# A nanobody against a metagenomic peptidase

The binder covers a surface with two distinct parts on its target, a peptidase found in metagenomes. One is a set of strands with a glycine-rich stretch, where backbone is available for hydrogen bonding. The other is a short helical region near the C-terminus, which carries a tryptophan. All structures and outcomes here are model predictions, so experiments might show different effects on binding.

Target sequence: MRGIAIKQLTECVPGGSEDYRAGYILKFNYDVDAVEQLKKLVPHTHREWHPDAHFWWVSEEYENVLTKMFGNFEALTKWQGKLL

Starting nanobody (VHH): QVQLVESGGGLVQAGGSLRLSCAASGFTGRVWRMEWYRQAPGKEREGVAGILSSGHGTRYADSVKGRFTISRDNAKNTVYLQMNSLKPEDTAVYYCNVILTFRIGGYDIYWGQGTQVTVSA

Structure prediction before any mutation:
Amino acid sequence: MRGIAIKQLTECVPGGSEDYRAGYILKFNYDVDAVEQLKKLVPHTHREWHPDAHFWWVSEEYENVLTKMFGNFEALTKWQGKLL
Amino acid sequence: QVQLVESGGGLVQAGGSLRLSCAASGFTGRVWRMEWYRQAPGKEREGVAGILSSGHGTRYADSVKGRFTISRDNAKNTVYLQMNSLKPEDTAVYYCNVILTFRIGGYDIYWGQGTQVTVSA
Repeated sequence: MRGIAIKQLTECVPGGSEDYRAGYILKFNYDVDAVEQLKKLVPHTHREWHPDAHFWWVSEEYENVLTKMFGNFEALTKWQGKLL
Repeated sequence: QVQLVESGGGLVQAGGSLRLSCAASGFTGRVWRMEWYRQAPGKEREGVAGILSSGHGTRYADSVKGRFTISRDNAKNTVYLQMNSLKPEDTAVYYCNVILTFRIGGYDIYWGQGTQVTVSA
């Protein structure tokens, strides 16, 4: 089985890590395969799970991974100043 | 208080060039990205160009690719937009923004007041 399904984000905005590194705040509907894939492709030093706020942080260094994992990542992040 | 100051706008003939500057100051967050937008009368604001603080990932609207170049000076927190081969349809107010990131999920976007670019036929 090929096993790679393109995922979708419900939200993606800029944000910092616990130690102030720049990156992306990600929200997506619960999907164990998406979580496992994120953990395989992004080292634990470059991602954070924040259970109280219910989001992932991923370092900007792994933007290419996010582009490949999430079909709407580029559209959500191309222009950060657009009005919603 | 965060301030963004755009400069470099003006009146120019088609085919001409202008260089816009935007200097950001007065903030404590980390600058993550700076972007240029434009808005023509009666139209929605649209993205023109953007650059990440890392120096990677320049982005352009299709309508300006090959004519406009974004660059930045990280020491001055200043972004530039070199606009070449200007066309009357480039006439608009040009705005810069800065996106700041903060610890654990916060971000803010600040906008400049805009600078008018007018391209005559």

Residues are numbered sequentially along each chain, without an antibody numbering scheme. At the start, the binder's CDR3 lies along the strands, with the backbone of F102, I104 and G105 hydrogen bonded to target G16. Binder R33 and E35 in CDR1 and Y37 in the framework bond to the backbone of the helical region, while binder W32 spans the two parts, touching target P14, A22, Y24, E60 and Q80. Each variant is made from, and compared with, the parent sequence, meaning the best design so far.

## The framework face and the CDR3 tip

The first variant, G47W in the framework, comes out behind in the prediction. Binder G47 only grazes target W79, and with tryptophan there the binder cannot be placed with confidence. Two indole rings can pack well together, but this position may lack room for one. The starting design remains the parent sequence.

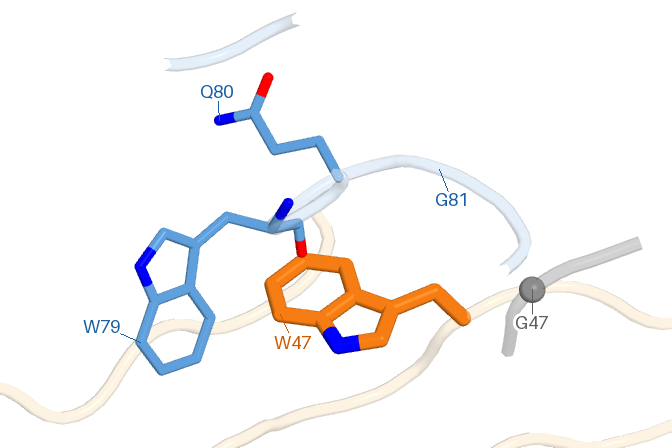
Close-up of G47W with target W79, Q80 and G81, showing the old side chain in gray, the new one in orange and target residues in blue. Throughout, dashed lines are the polar contacts of just the one model drawn; some don't hold up in repeat predictions, and the text doesn't count them.

Pairing G47F with R103W in CDR3 is predicted to be very harmful. In the parent sequence, binder R103 forms a salt bridge with target E18, bonds to its backbone, and lies against both it and target Y20. Tryptophan removes the positive charge, while phenylalanine again puts a ring in place of the glycine near target W79. No reliable complex emerges, and either swap could be responsible.

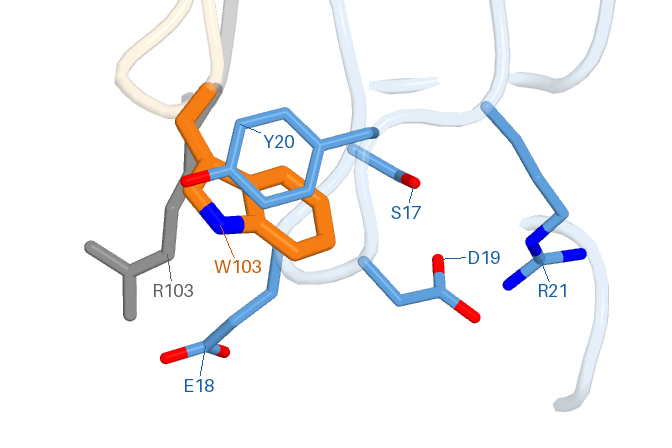
R103W, with the variant laid onto the earlier design's pose, beside target S17, E18, D19, Y20 and R21.

With I104P and G105T in CDR3, the design falls behind in the prediction. Both original residues bond through their backbone to target G16, and binder I104 also bonds to target S17 and rests against target E18 and H50. Proline has no amide hydrogen to donate, and threonine permits fewer backbone shapes than glycine. The swaps plausibly disturb this pairing, although the new pose is too uncertain to show it.

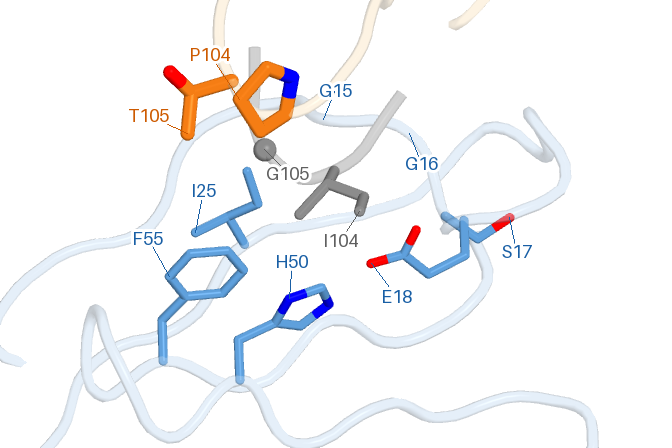
I104P and G105T with target G15, G16, S17, E18 and H50.

## The sides of CDR3 and the surface around CDR2

Y107W, further along CDR3, is predicted to be harmless but brings no gain. The tyrosine lies against target P14, and tryptophan keeps that contact while also reaching target V13. Either ring suits this nonpolar patch, and the extra surface appears to add little. The parent sequence keeps Y107.

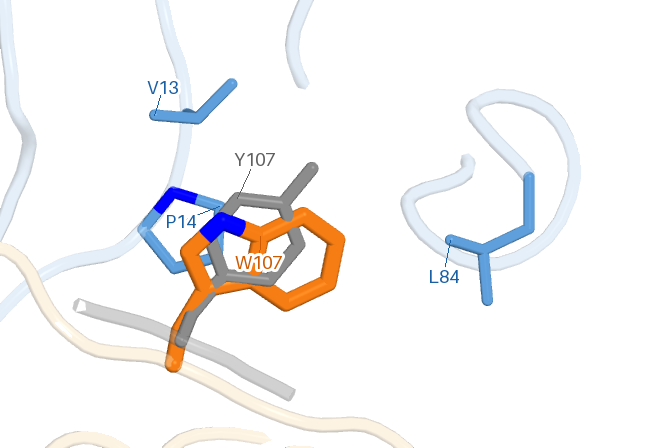
Y107W beside target V13, P14 and L84.

The combination of L52M in CDR2 and Y107S comes out about level in the prediction. Binder L52 only brushes target E63, whereas methionine settles against target E60. Serine still touches target P14, and binder W32 gains a hydrogen bond to the backbone of target G23. A ring at binder position 107 thus seems dispensable, unless the methionine compensates for its loss. Neither swap is kept.

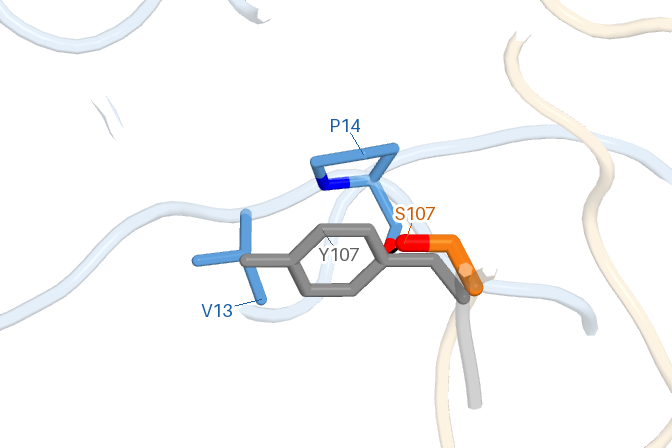
Y107S next to target V13 and P14.

A49Q in the framework, together with Y107D, puts the variant far behind in the prediction. Binder A49 has marginal contact with target W79, Y107 lies on target P14, and the variant has no dependable pose for comparison. Glutamine may crowd a place suited to alanine, or aspartate may pay a penalty for bringing charge to a nonpolar patch.

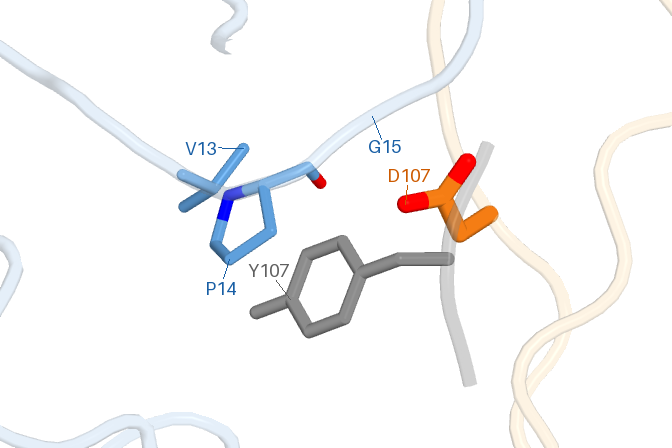
Y107D with target V13, P14 and G15.

The CDR3 swaps F102A and R103V are predicted to be harmful together. Binder F102 meets target G16 through its backbone, which alanine could in principle also do, although the ring may help shape the loop. Valine has neither the reach nor the charge that arginine brings to target E18 and Y20. The binder's placement becomes uncertain, leaving both explanations open.

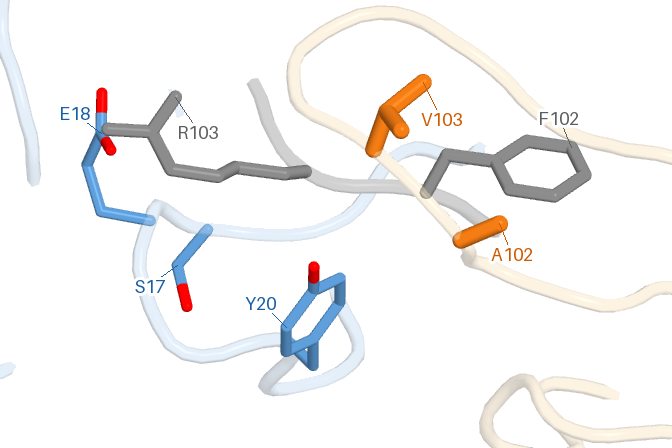
F102A and R103V near target S17, E18 and Y20.

A variant carrying G50W in CDR2 and R103Y comes out behind in the prediction. Binder G50 is another small residue at the edge of target W79, where a bulky ring may not fit. Tyrosine at binder position 103 could offer packing, but cannot form the salt bridge to target E18. There is no trustworthy pose from which to tell these effects apart.

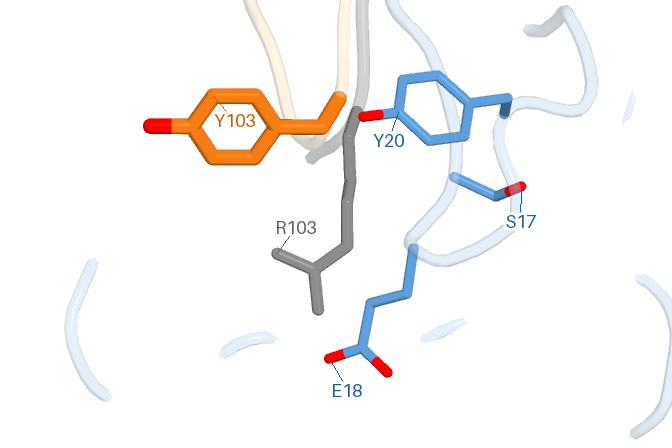
R103Y alongside target S17, E18 and Y20.

G50S and S53L, both in CDR2, come out ahead in the prediction. Serine at binder position 50 rests against target W79, which glycine only skims, while the leucine makes no lasting contact where S53 grazes target E60. Elsewhere, binder Y37 gains a bond to the backbone of target W79 and binder Y107 reaches target L84, but binder R33 loses its bonds to the backbone of target T77 and K78. The interface seems to shift around the helical region, and neither swap can be credited alone. Both enter the parent sequence.

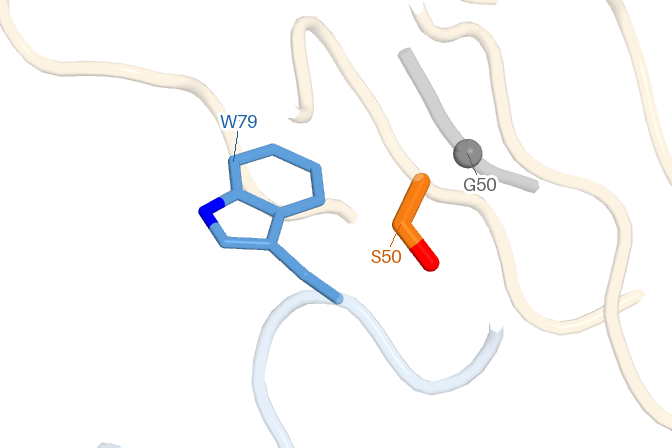
G50S beside target W79.

## The strand surface and the surrounding binder loops

T101Y in CDR3 is predicted to be very helpful. Threonine touches target P14 and G15, whereas tyrosine extends across target G15, G16, Y20, R21 and A22. Glycine and alanine leave a shallow surface that a flat ring can approach closely, which probably explains much of the gain. Binder R30 in CDR1 also begins to pack and hydrogen bond with target Y20. In exchange, binder W32 leaves target A22, and binder R33 loses polar contacts with target Y24 and E63. This is a single swap, so the improvement belongs to it, and Y101 is carried forward.

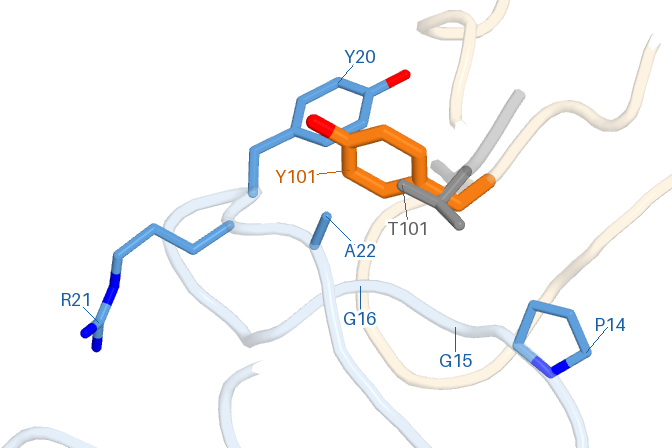
T101Y with target P14, G15, G16, Y20, R21 and A22.

R30W with Y101H lands far behind the new parent sequence in the prediction. Both original residues engage target Y20, and without them no convincing complex is found. Tryptophan is unlikely to reproduce the flexible arginine's bond to the target backbone. Histidine keeps a ring, but a smaller and more polar one that may cover the strands less well.

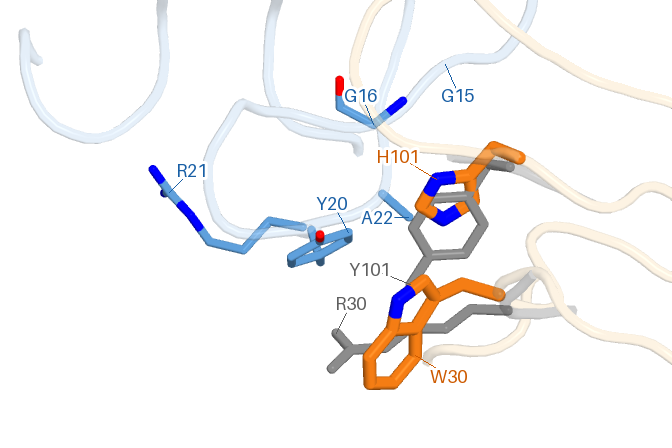
R30W and Y101H among target G15, G16, Y20, R21 and A22.

Making Y101G and R103T together is predicted to do great harm. Glycine removes the whole side chain that covers the strand surface around target G15 and Y20, and it may loosen CDR3. Threonine is probably too short to replace arginine against target E18 and Y20. These reasons are inferred from the old contacts, since the variant's pose is unresolved.

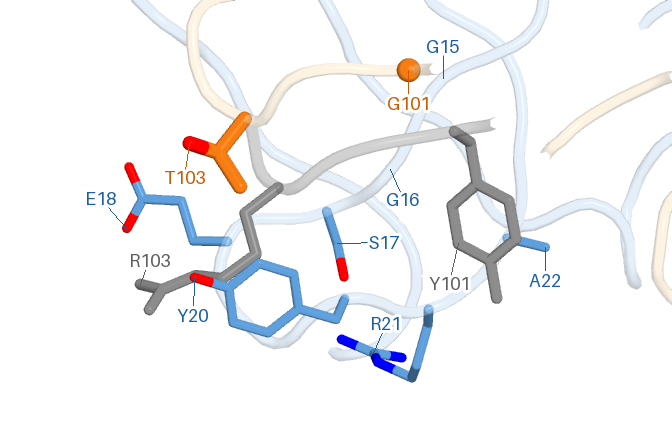
Y101G and R103T with target G15 to E18 and Y20 to A22.

The CDR2 swaps S50G and L52N move the design ahead in the prediction. Restoring glycine gives up the closer contact with target W79, and asparagine has no stable target contact where leucine brushes target E60. The gains appear at binder W32, which now lies against target A22, G23 and E60, while losing its hydrogen bond to E60 and its packing against target Q80. Binder R59 also loses a bond to the backbone of target T77. The swapped residues' own contacts do not explain the result, though an indirect effect on W32 is possible. This variant becomes the parent sequence, showing that serine at binder position 50 is not required.

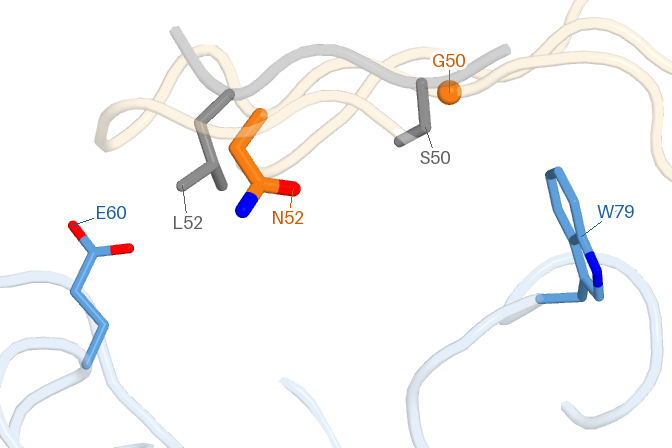
S50G and L52N with target E60 and W79.

S54T in CDR2, combined with Y101R, comes out far behind in the prediction. Threonine retains the serine's hydrogen bond to target E60 and adds packing there. Arginine, however, finds no stable contact, whereas the tyrosine covers target G15, G16, Y20 and A22. Binder R30 also loses its packing and side-chain bond to target Y20. New contacts from binder E35 and R59 do not compensate, and the missing ring is the likelier cause.

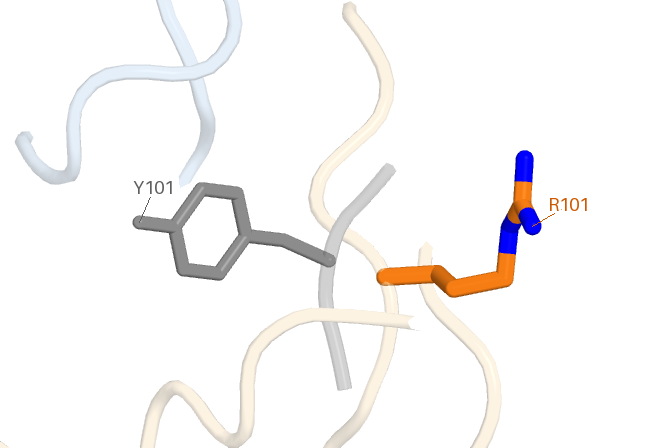
Y101R, with the old binder laid onto the new pose and no target residue near enough to be drawn.

The pair R30T and R103N is predicted to be strongly harmful. Threonine loses the hold that binder R30 has on target Y20. Asparagine still touches target Y20 but neither bonds to nor lies against target E18, and binder W32 and R33 lose their hydrogen bonds to target Q80. Since binder Y101 is still present, the ring alone appears insufficient, and the reach of one or both arginines probably matters.

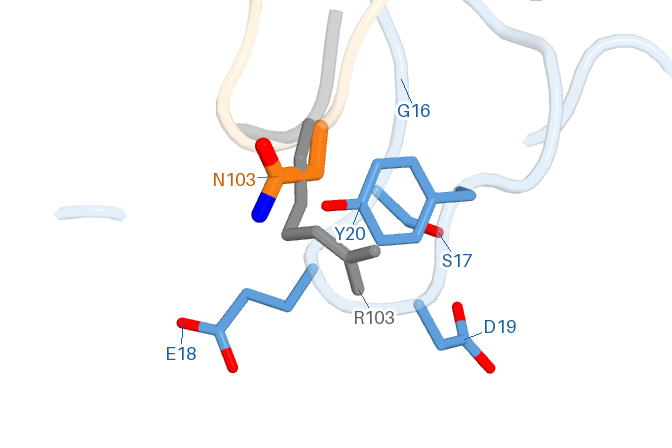
R103N beside target G16, S17, E18, D19 and Y20.

Y101T with F102R leaves the design far behind in the prediction. Threonine returns to the small patch at target P14 and G15, giving up target Y20 and A22, while arginine preserves the backbone bond from binder position 102 to target G16. Binder W32 and R33 again lose their bonds to target Q80. The result mirrors the gain from T101Y, although a cost from F102R cannot be excluded.

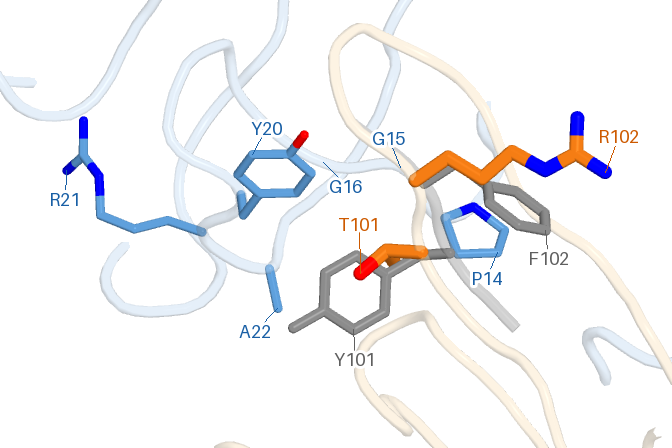
Y101T and F102R with target P14, G15, G16, Y20, R21 and A22.

## The whole interface

The best design carries L52N, S53L and T101Y, with binder position 50 back at glycine. It comes out far ahead of the start in the prediction, and its interface is modelled with confidence.

Final sequence: QVQLVESGGGLVQAGGSLRLSCAASGFTGRVWRMEWYRQAPGKEREGVAGINLSGHGTRYADSVKGRFTISRDNAKNTVYLQMNSLKPEDTAVYYCNVILYFRIGGYDIYWGQGTQVTVSA

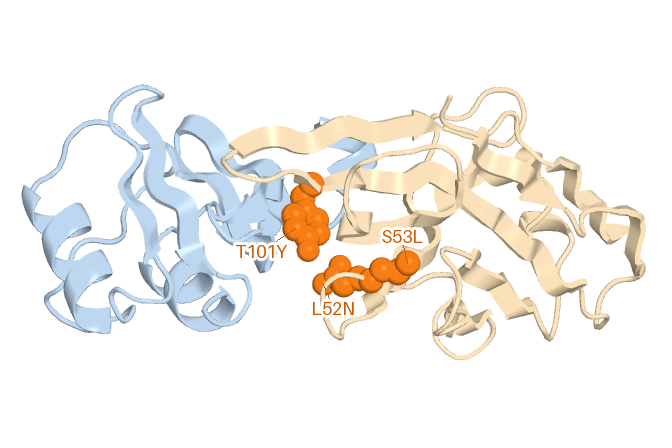
The whole final complex, with the target in pale blue, the binder in pale orange and the side chains that differ from the start as orange spheres.

The predictions favor, most clearly, a tyrosine at binder position 101, lying across target G15, G16, Y20 and A22. Variants that replace it with histidine, glycine, arginine or threonine all fall far behind, each with a second swap. They also favor keeping long arginines at binder positions 30 and 103, which reach the backbone of target Y20 and E18, though neither is tested alone. The binder backbone at positions 102, 104 and 105 pairs with target G16, which argues against proline at 104 combined with a branched residue at 105.

Toward the helical region, the modelled interface rests on the binder's aromatic W32 and Y37 and its charged, hydrogen-bonding R33 and E35, none of which is varied. Binder position 107 tolerates tryptophan or serine, with aspartate in doubt. Near target W79, the predictions favor small residues at binder positions 47, 49 and 50, and bulky side chains there are best avoided.